# Shaping a minibinder against the mRNA interferase YafQ

Our target is YafQ, an mRNA interferase from Actinomycetota. The site runs from its N-terminus along a short strand and across neighbouring helices, where hydrophobic side chains lie among charged ones.

Here is the target: MLEIQFTPQFQKDSKRLSKKHYNLDLLKEVIDLVAEDTDESRSILRQRHNMHMLKGNWSGNNECHVANAGDWLVIWRTGNGLAVFQRTGPHDELFR

And here is our starting design, a minibinder of 63 residues: PLRERIAAAKRGERANQRAIRAVSKDPSYSKREAAPLMKAYYDAWWPLFVLMIELDDALDAQQ

The predicted pose of the binder on its target:
Amino acid sequence: MLEIQFTPQFQKDSKRLSKKHYNLDLLKEVIDLVAEDTDESRSILRQRHNMHMLKGNWSGNNECHVANAGDWLVIWRTGNGLAVFQRTGPHDELFR
Amino acid sequence: PLRERIAAAKRGERANQRAIRAVSKDPSYSKREAAPLMKAYYDAWWPLFVLMIELDDALDAQQ
């Protein structure tokens, strides 16, 4: 299991989504899978959540969708036994 | 009072984060031994994180 860290911006994003009545339990589902970091959990992230690597300015980051929640993305980096969550929210808010 | 509840939730959140980090860095645990302990602290941490957000929202709503 990876150690989980949230950037200050990820915490602000989470608060903003909570104010918009997003169900944070659905976000936890993604975070649990990332933290577990097994072949099985990564397969679920790829198949159910459309996980892929970002390019360009976001190179080195992973992105996935929160399942059954429409336009809701999660961005994180992994390394050195850590998963550091960078951003979460609608596509246009994250890629401006 | 709401501010005191927020402060208590923040203390609990930080304590769980410190516990996760301490287990992660403790050489007396193998990775197999450390994983369930880290999971337990992470599962305790998450509702405190959500509670902090909800209490902060409630504080903002009070006038």

Every structure and every verdict on binding here is predicted from a modelled interface, not measured.

Let's get our bearings. The binder's first helix meets target Glu3, while its second makes most of the contacts. In the middle of that second helix, Tyr42, Trp45, Trp46 and Phe49 cover a patch that includes the target's Ile4, Phe6, Leu24, Leu27 and Ile31. Further along, binder Asp56, Asp57 and Asp60 face target Lys15 and Lys19. Each step alters the best design so far, which we'll call the baseline.

## Step 1: S24P/K39N

Relative to the baseline, S24P/K39N greatly weakens the predicted association with the target. Binder Ser24, in the first helix, grazes target Glu3, and Lys39, in the second, rests against target Met1. The variant has no reliable placement, so we cannot read its contacts. Proline may disturb the helix, but we can't separate the two changes.

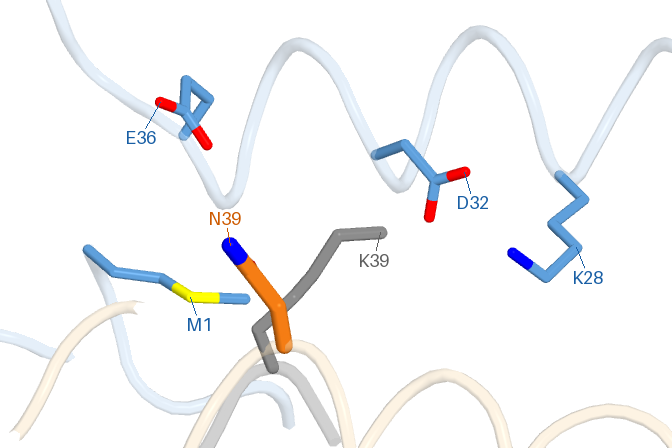
K39N near target Met1, Lys28 and Asp32, with the old side chain in gray, the new one in orange and target residues in blue. These views use one predicted model apiece and draw its polar contacts as dashes; the discussion ignores those that don't recur across predictions.

## Step 2: S24A/M38L/D56Q

Against the target, S24A/M38L/D56Q makes for an essentially unchanged binder in the prediction. Ala24 grazes target Glu3 as serine did, Leu38 loses steady contact with target Met1, and Gln56 trades a salt bridge to target Lys15 for a glancing touch. Binder Arg21, Phe49 and Ile53 also lose some packing. The contacts don't explain why this costs so little, and we keep the baseline.

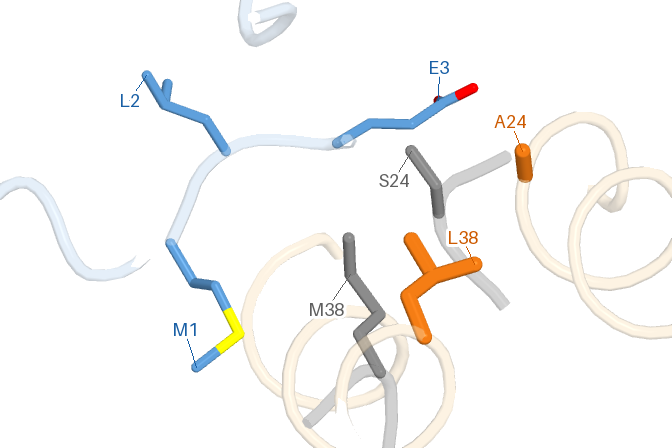
M38L and S24A beside target Met1, Leu2 and Glu3.

## Step 3: R21H/M38R

For R21H/M38R, predicted affinity is compromised. In the baseline, Arg21 on the first helix forms a salt bridge with target Glu3, and Met38 on the second lies against target Met1. The variant's binding geometry is uncertain. Losing the charge pair could be responsible, as could placing a charge beside a greasy methionine.

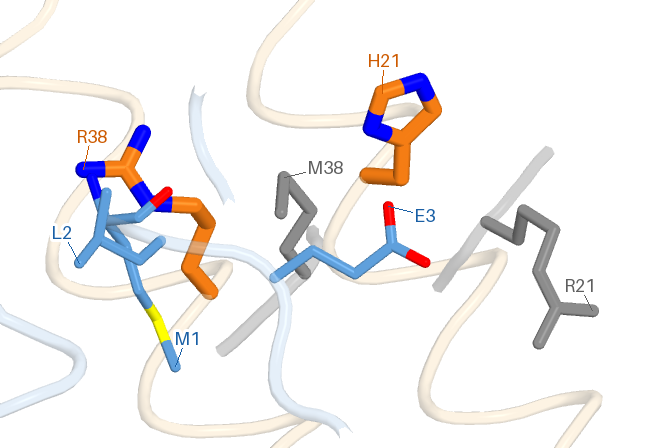
M38R and R21H with target Met1, Leu2 and Glu3.

## Step 4: M38E/Y42D/D60W

Given M38E/Y42D/D60W, we would expect sharply diminished binding. Acids replace two binder residues that cover the target's Met1, Ile4 and Ile31 between them, and tryptophan cannot reproduce Asp60's salt bridges to target Lys15 and Lys19. No dependable complex emerges, and any of the three changes could contribute.

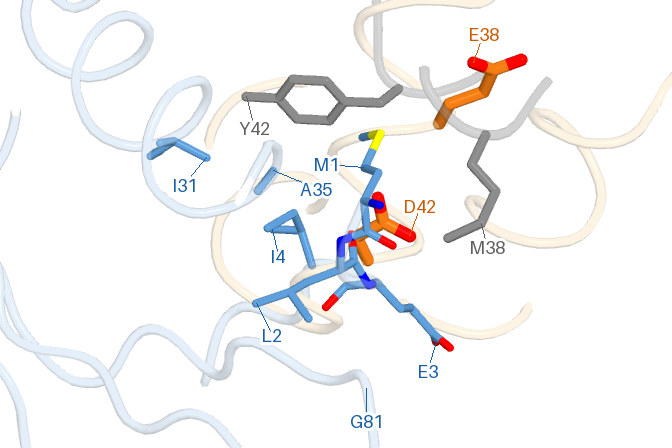
Y42D and M38E, with the variant laid onto the earlier design's pose, near target Met1, Ile4 and Ile31.

## Step 5: Y42D

On its own, Y42D weakens the modelled association relative to the baseline. Binder Tyr42 nestles against target Met1, Ile4 and Ile31 and hydrogen-bonds to target Asp32. We have no trustworthy geometry for the variant, but a short acid probably covers that hydrophobic surface poorly and may repel Asp32.

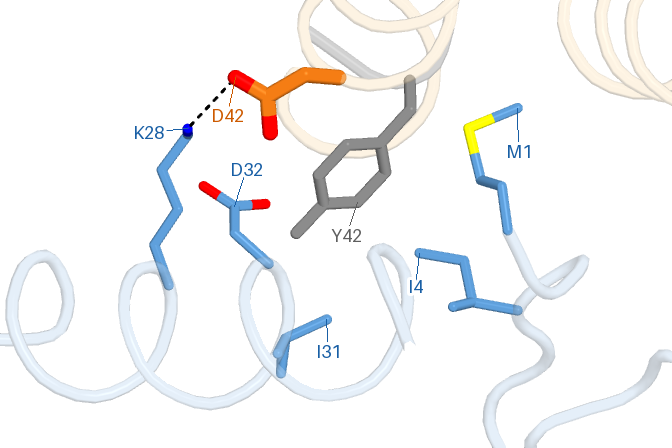
Y42D among target Met1, Ile4, Ile31 and Asp32.

## Step 6: K39E

K39E makes for a far worse predicted binder. You might have guessed otherwise, since binder Lys39, besides touching target Met1, sits near the like charge of target Lys28. But target Asp32 is also nearby, as is the binder's own Asp43, so another acid may concentrate too much negative charge. That remains an inference, because the variant cannot be placed with confidence.

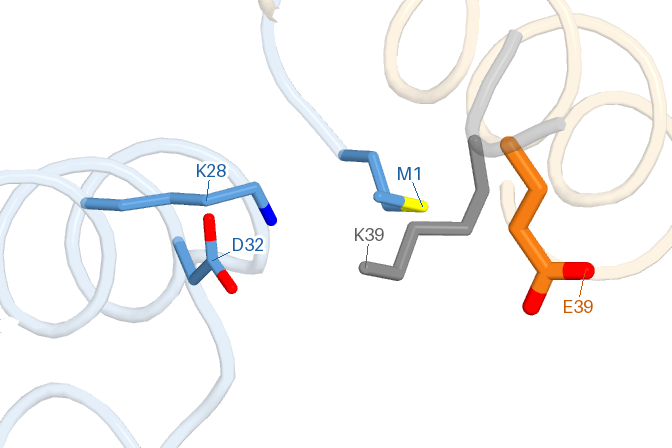
K39E alongside target Met1, Lys28 and Asp32.

## Step 7: D60Q

With D60Q, computed affinity is about unaltered. Near the binder's C-terminus, Asp60 pairs with target Lys15 and Lys19, whereas glutamine only brushes Lys19. These salt bridges seem to add little, perhaps because water competes for charges at the edge of an interface. The starting design remains our baseline.

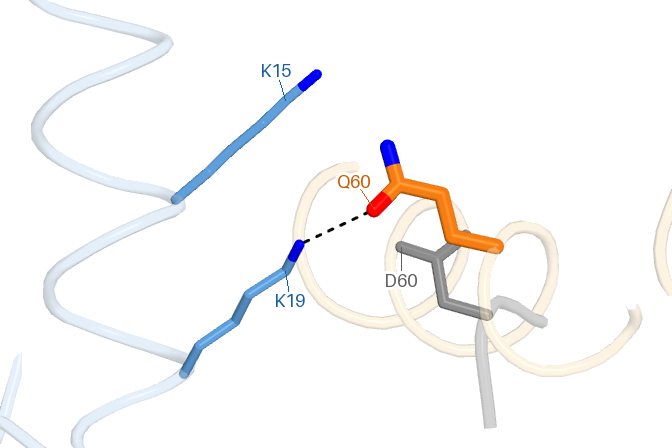
D60Q opposite target Lys15 and Lys19.

## Step 8: M38F

Given M38F, the expectation is diminished binding. Binder Met38 leans on target Met1, and with phenylalanine there we get no convincing arrangement of the complex. Both side chains are hydrophobic, so shape may be the issue: a rigid ring adapts less readily than a flexible chain.

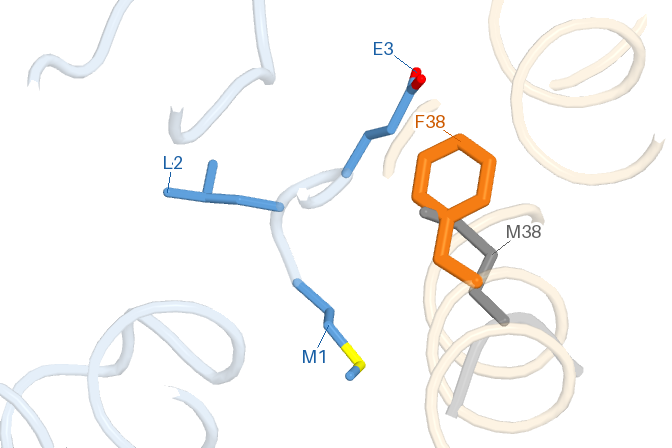
M38F next to target Met1, Leu2 and Glu3.

## Step 9: R21H/D56E

Compared with the baseline, R21H/D56E strengthens the predicted association. His21 still lies against target Glu3, with a hydrogen bond replacing the salt bridge, and binder Ser24 gains its own hydrogen bond to Glu3. Glu56 keeps the salt bridge to target Lys15 but no longer packs against it.

We can't assign the gain to either change alone. We do see that histidine, part of the unfavorable pair in step 3, is acceptable in different company. Both changes go forward.

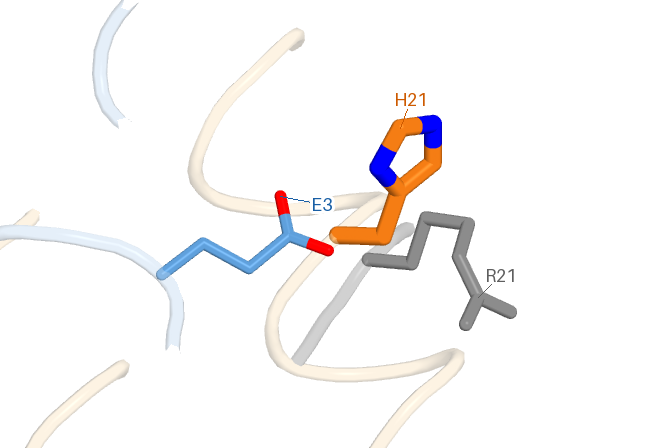
R21H beside target Glu3.

## Step 10: D57L

Against this target, D57L makes for a far better binder, as modelled. In the baseline, Asp57 on the second helix rests only on target Lys19, whereas leucine reaches target Lys15, Ser18 and Lys19. Elsewhere, binder Lys39 gains a salt bridge to target Asp32, and binder Asp60 loses its bridge to Lys19.

Why would leucine suit a pair of lysines? Remember that lysine carries its charge at the end of a long hydrocarbon stem, and those stems plausibly offer a hydrophobic seat. Leu57 joins the baseline.

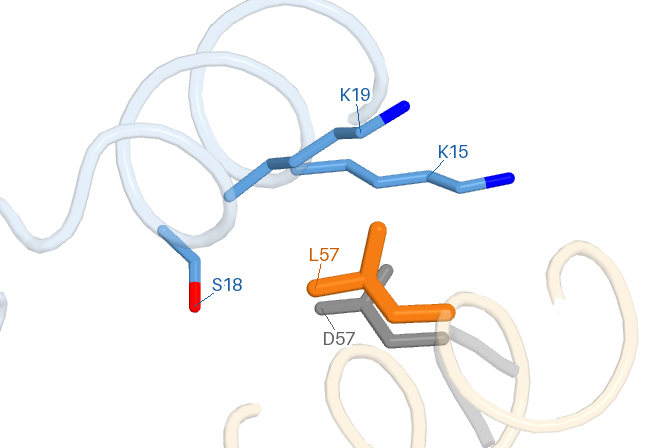
D57L with target Lys15, Ser18 and Lys19.

## Step 11: L57I

Predicted affinity for L57I is practically unaltered. Isoleucine meets the same target residues, Lys15, Ser18 and Lys19, which suggests that this spot accepts either branching pattern in an aliphatic side chain of this size. We stay with leucine.

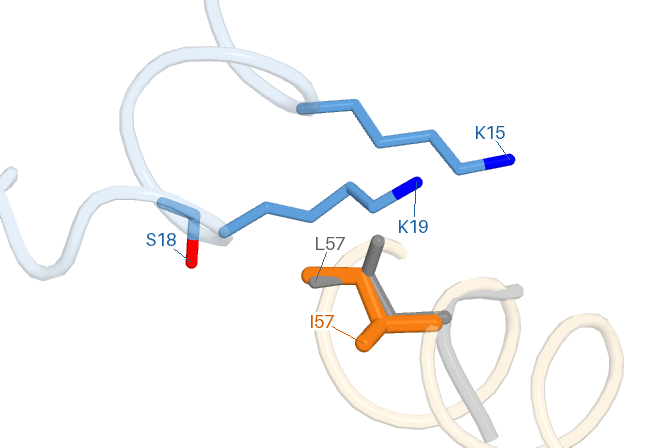
L57I facing target Lys15, Ser18 and Lys19.

## Step 12: W45V

Given W45V, we would expect greatly diminished binding. Binder Trp45 sits against target Phe6, and valine touches both Phe6 and Ile4. Binder Tyr41 and Tyr42 gain hydrogen bonds to the target backbone, and Ile20 picks up target Glu3, but Ser24 lets go of Glu3 and Lys39 leaves target Met1.

So new contacts need not mean a better design. The small valine may let the binder shift while failing to replace a broad aromatic face. We keep the baseline.

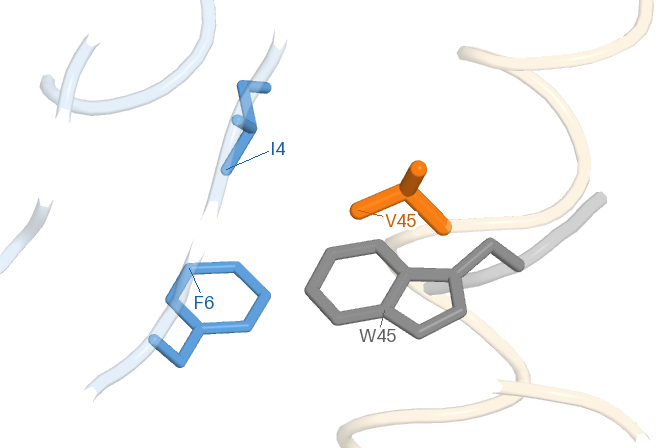
W45V near target Ile4 and Phe6.

## Step 13: K39S/W45F/M52R

Relative to the baseline, K39S/W45F/M52R strengthens the computed association. All three changes lie on the second helix. Ser39 stays against target Met1, shedding both the repulsion from target Lys28 and the salt bridge to target Asp32. Phe45 keeps a ring on target Phe6. Arg52 hydrogen-bonds to target Gln11, which methionine scarcely reached.

Meanwhile, binder Tyr42 loses contact with Lys28, and Glu56 loses its salt bridge to target Lys15. We can't single out a cause for the gain, and all three changes carry forward.

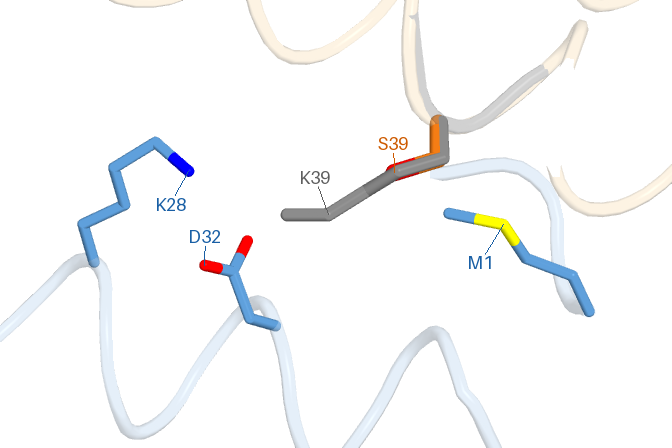
K39S with target Met1, Lys28 and Asp32.

## Step 14: A35I/L57F

A35I/L57F is predicted to make a much worse binder. Ile35, on the second helix, only skims target Met1, just as alanine did. Phe57 retains target Lys19 but gives up Lys15 and Ser18, and binder Ile53 comes away from target Ser14. That points to a poorly fitting ring at position 57, although neither change is tested alone.

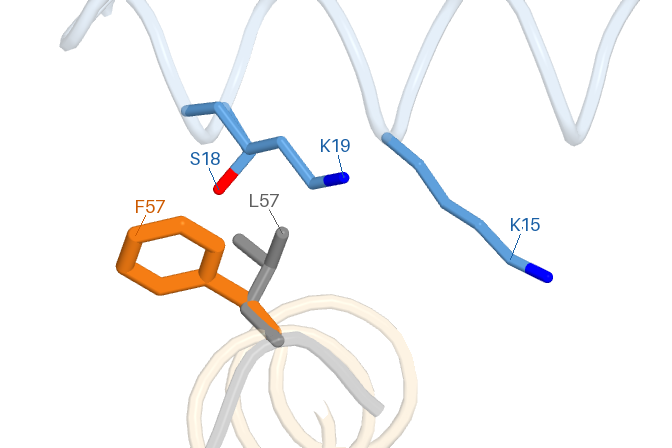
L57F beside target Lys15, Ser18 and Lys19.

## Step 15: Y42F

For Y42F, predicted affinity is improved. In this baseline, binder Tyr42 contacts target Ile4 and Ile31 and no longer has its original hydrogen bond to target Asp32. Phenylalanine keeps that packing and adds target Phe6 and Lys28. Removing a hydroxyl that lacks a partner on the target probably lets the ring settle into the hydrophobic patch. Phe42 enters the baseline.

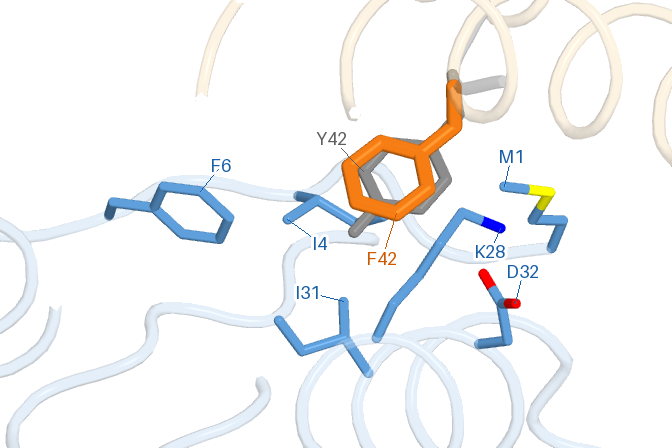
Y42F among target Ile4, Phe6, Lys28 and Ile31.

## Step 16: M38I/F45Y/D60Y

With M38I/F45Y/D60Y, we would expect diminished binding. Ile38 still meets target Met1 and Tyr45 still meets target Phe6, but Tyr60 gives up the salt bridge to target Lys15 and finds no lasting partner. Binder Ala35, Phe49 and Glu56 gain some packing, while Ser24 loses its hold on target Glu3, as it did in step 12. The losses may outweigh the gains, though we can't say which change is responsible. The baseline stands.

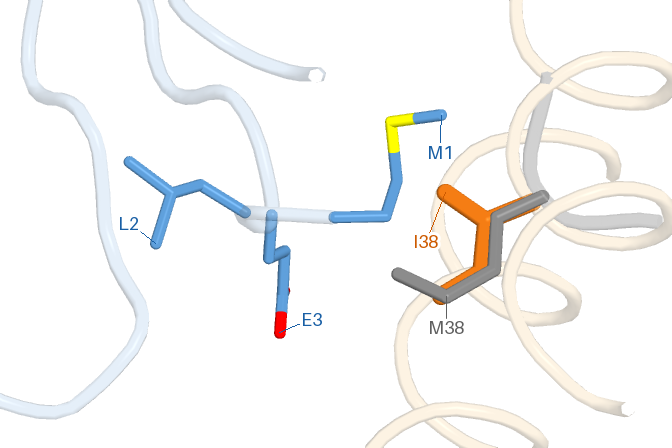
M38I near target Met1, Leu2 and Glu3.

## Step 17: E56D

Relative to the baseline, E56D greatly weakens the predicted association. Binder Glu56 only brushes target Lys15, yet shortening it by one carbon leaves us without a reliable complex. The contacts don't explain this. Aspartate formed a salt bridge here in the starting design, so its effect may depend on the surrounding sequence. We keep Glu56.

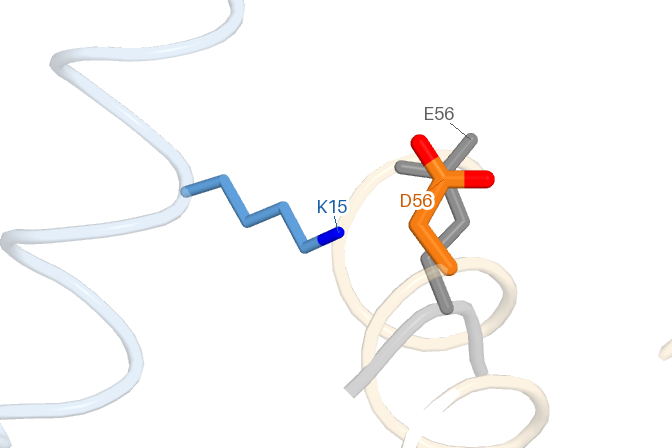
E56D opposite target Lys15.

## What this target wants from a binder

The best design overall comes from step 15. It carries R21H/K39S/Y42F/W45F/M52R/D56E/D57L, has a confidently modelled interface, and is predicted to bind far better than the start.

Here is its sequence: PLRERIAAAKRGERANQRAIHAVSKDPSYSKREAAPLMSAYFDAFWPLFVLRIELELALDAQQ

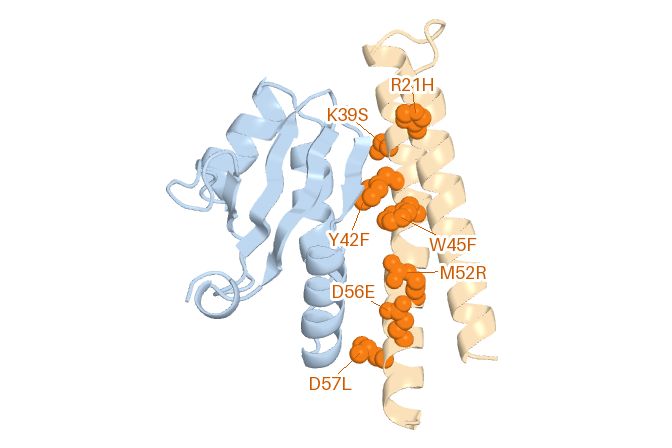
The whole final complex, with the target in pale blue, the binder in pale orange and side chains that differ from the start as orange spheres.

So what do the predictions favor? At the centre, they favor an aromatic face on the binder's second helix. Phe42, Phe45, Trp46 and Phe49 all meet target Phe6, and Trp46 extends to target Leu24, Leu27, Lys28 and Ile31. Phenylalanine is preferred to tyrosine at 42, and either phenylalanine or tryptophan serves at 45. Positions 46 and 49 are never varied, so their importance rests on contacts alone, as does that of binder Asp43 and Ile53.

Toward the end of that helix, they favor leucine or isoleucine at 57, against target Lys15 and Lys19, and glutamate over aspartate at 56 in the final setting. The salt bridges from binder position 60 look dispensable, at least in the starting design. Around the rim, the favored combinations put His21 and Ser24 on target Glu3, Met38 and Ser39 on target Met1, and Arg52 on target Gln11.

The predictions argue against an acid at binder position 39 or 42, valine at 45, and phenylalanine at 38 and probably at 57. In short, they favor rings over the hydrophobic centre, an aliphatic side chain against the lysine stems, and hydrogen bonds at the edges.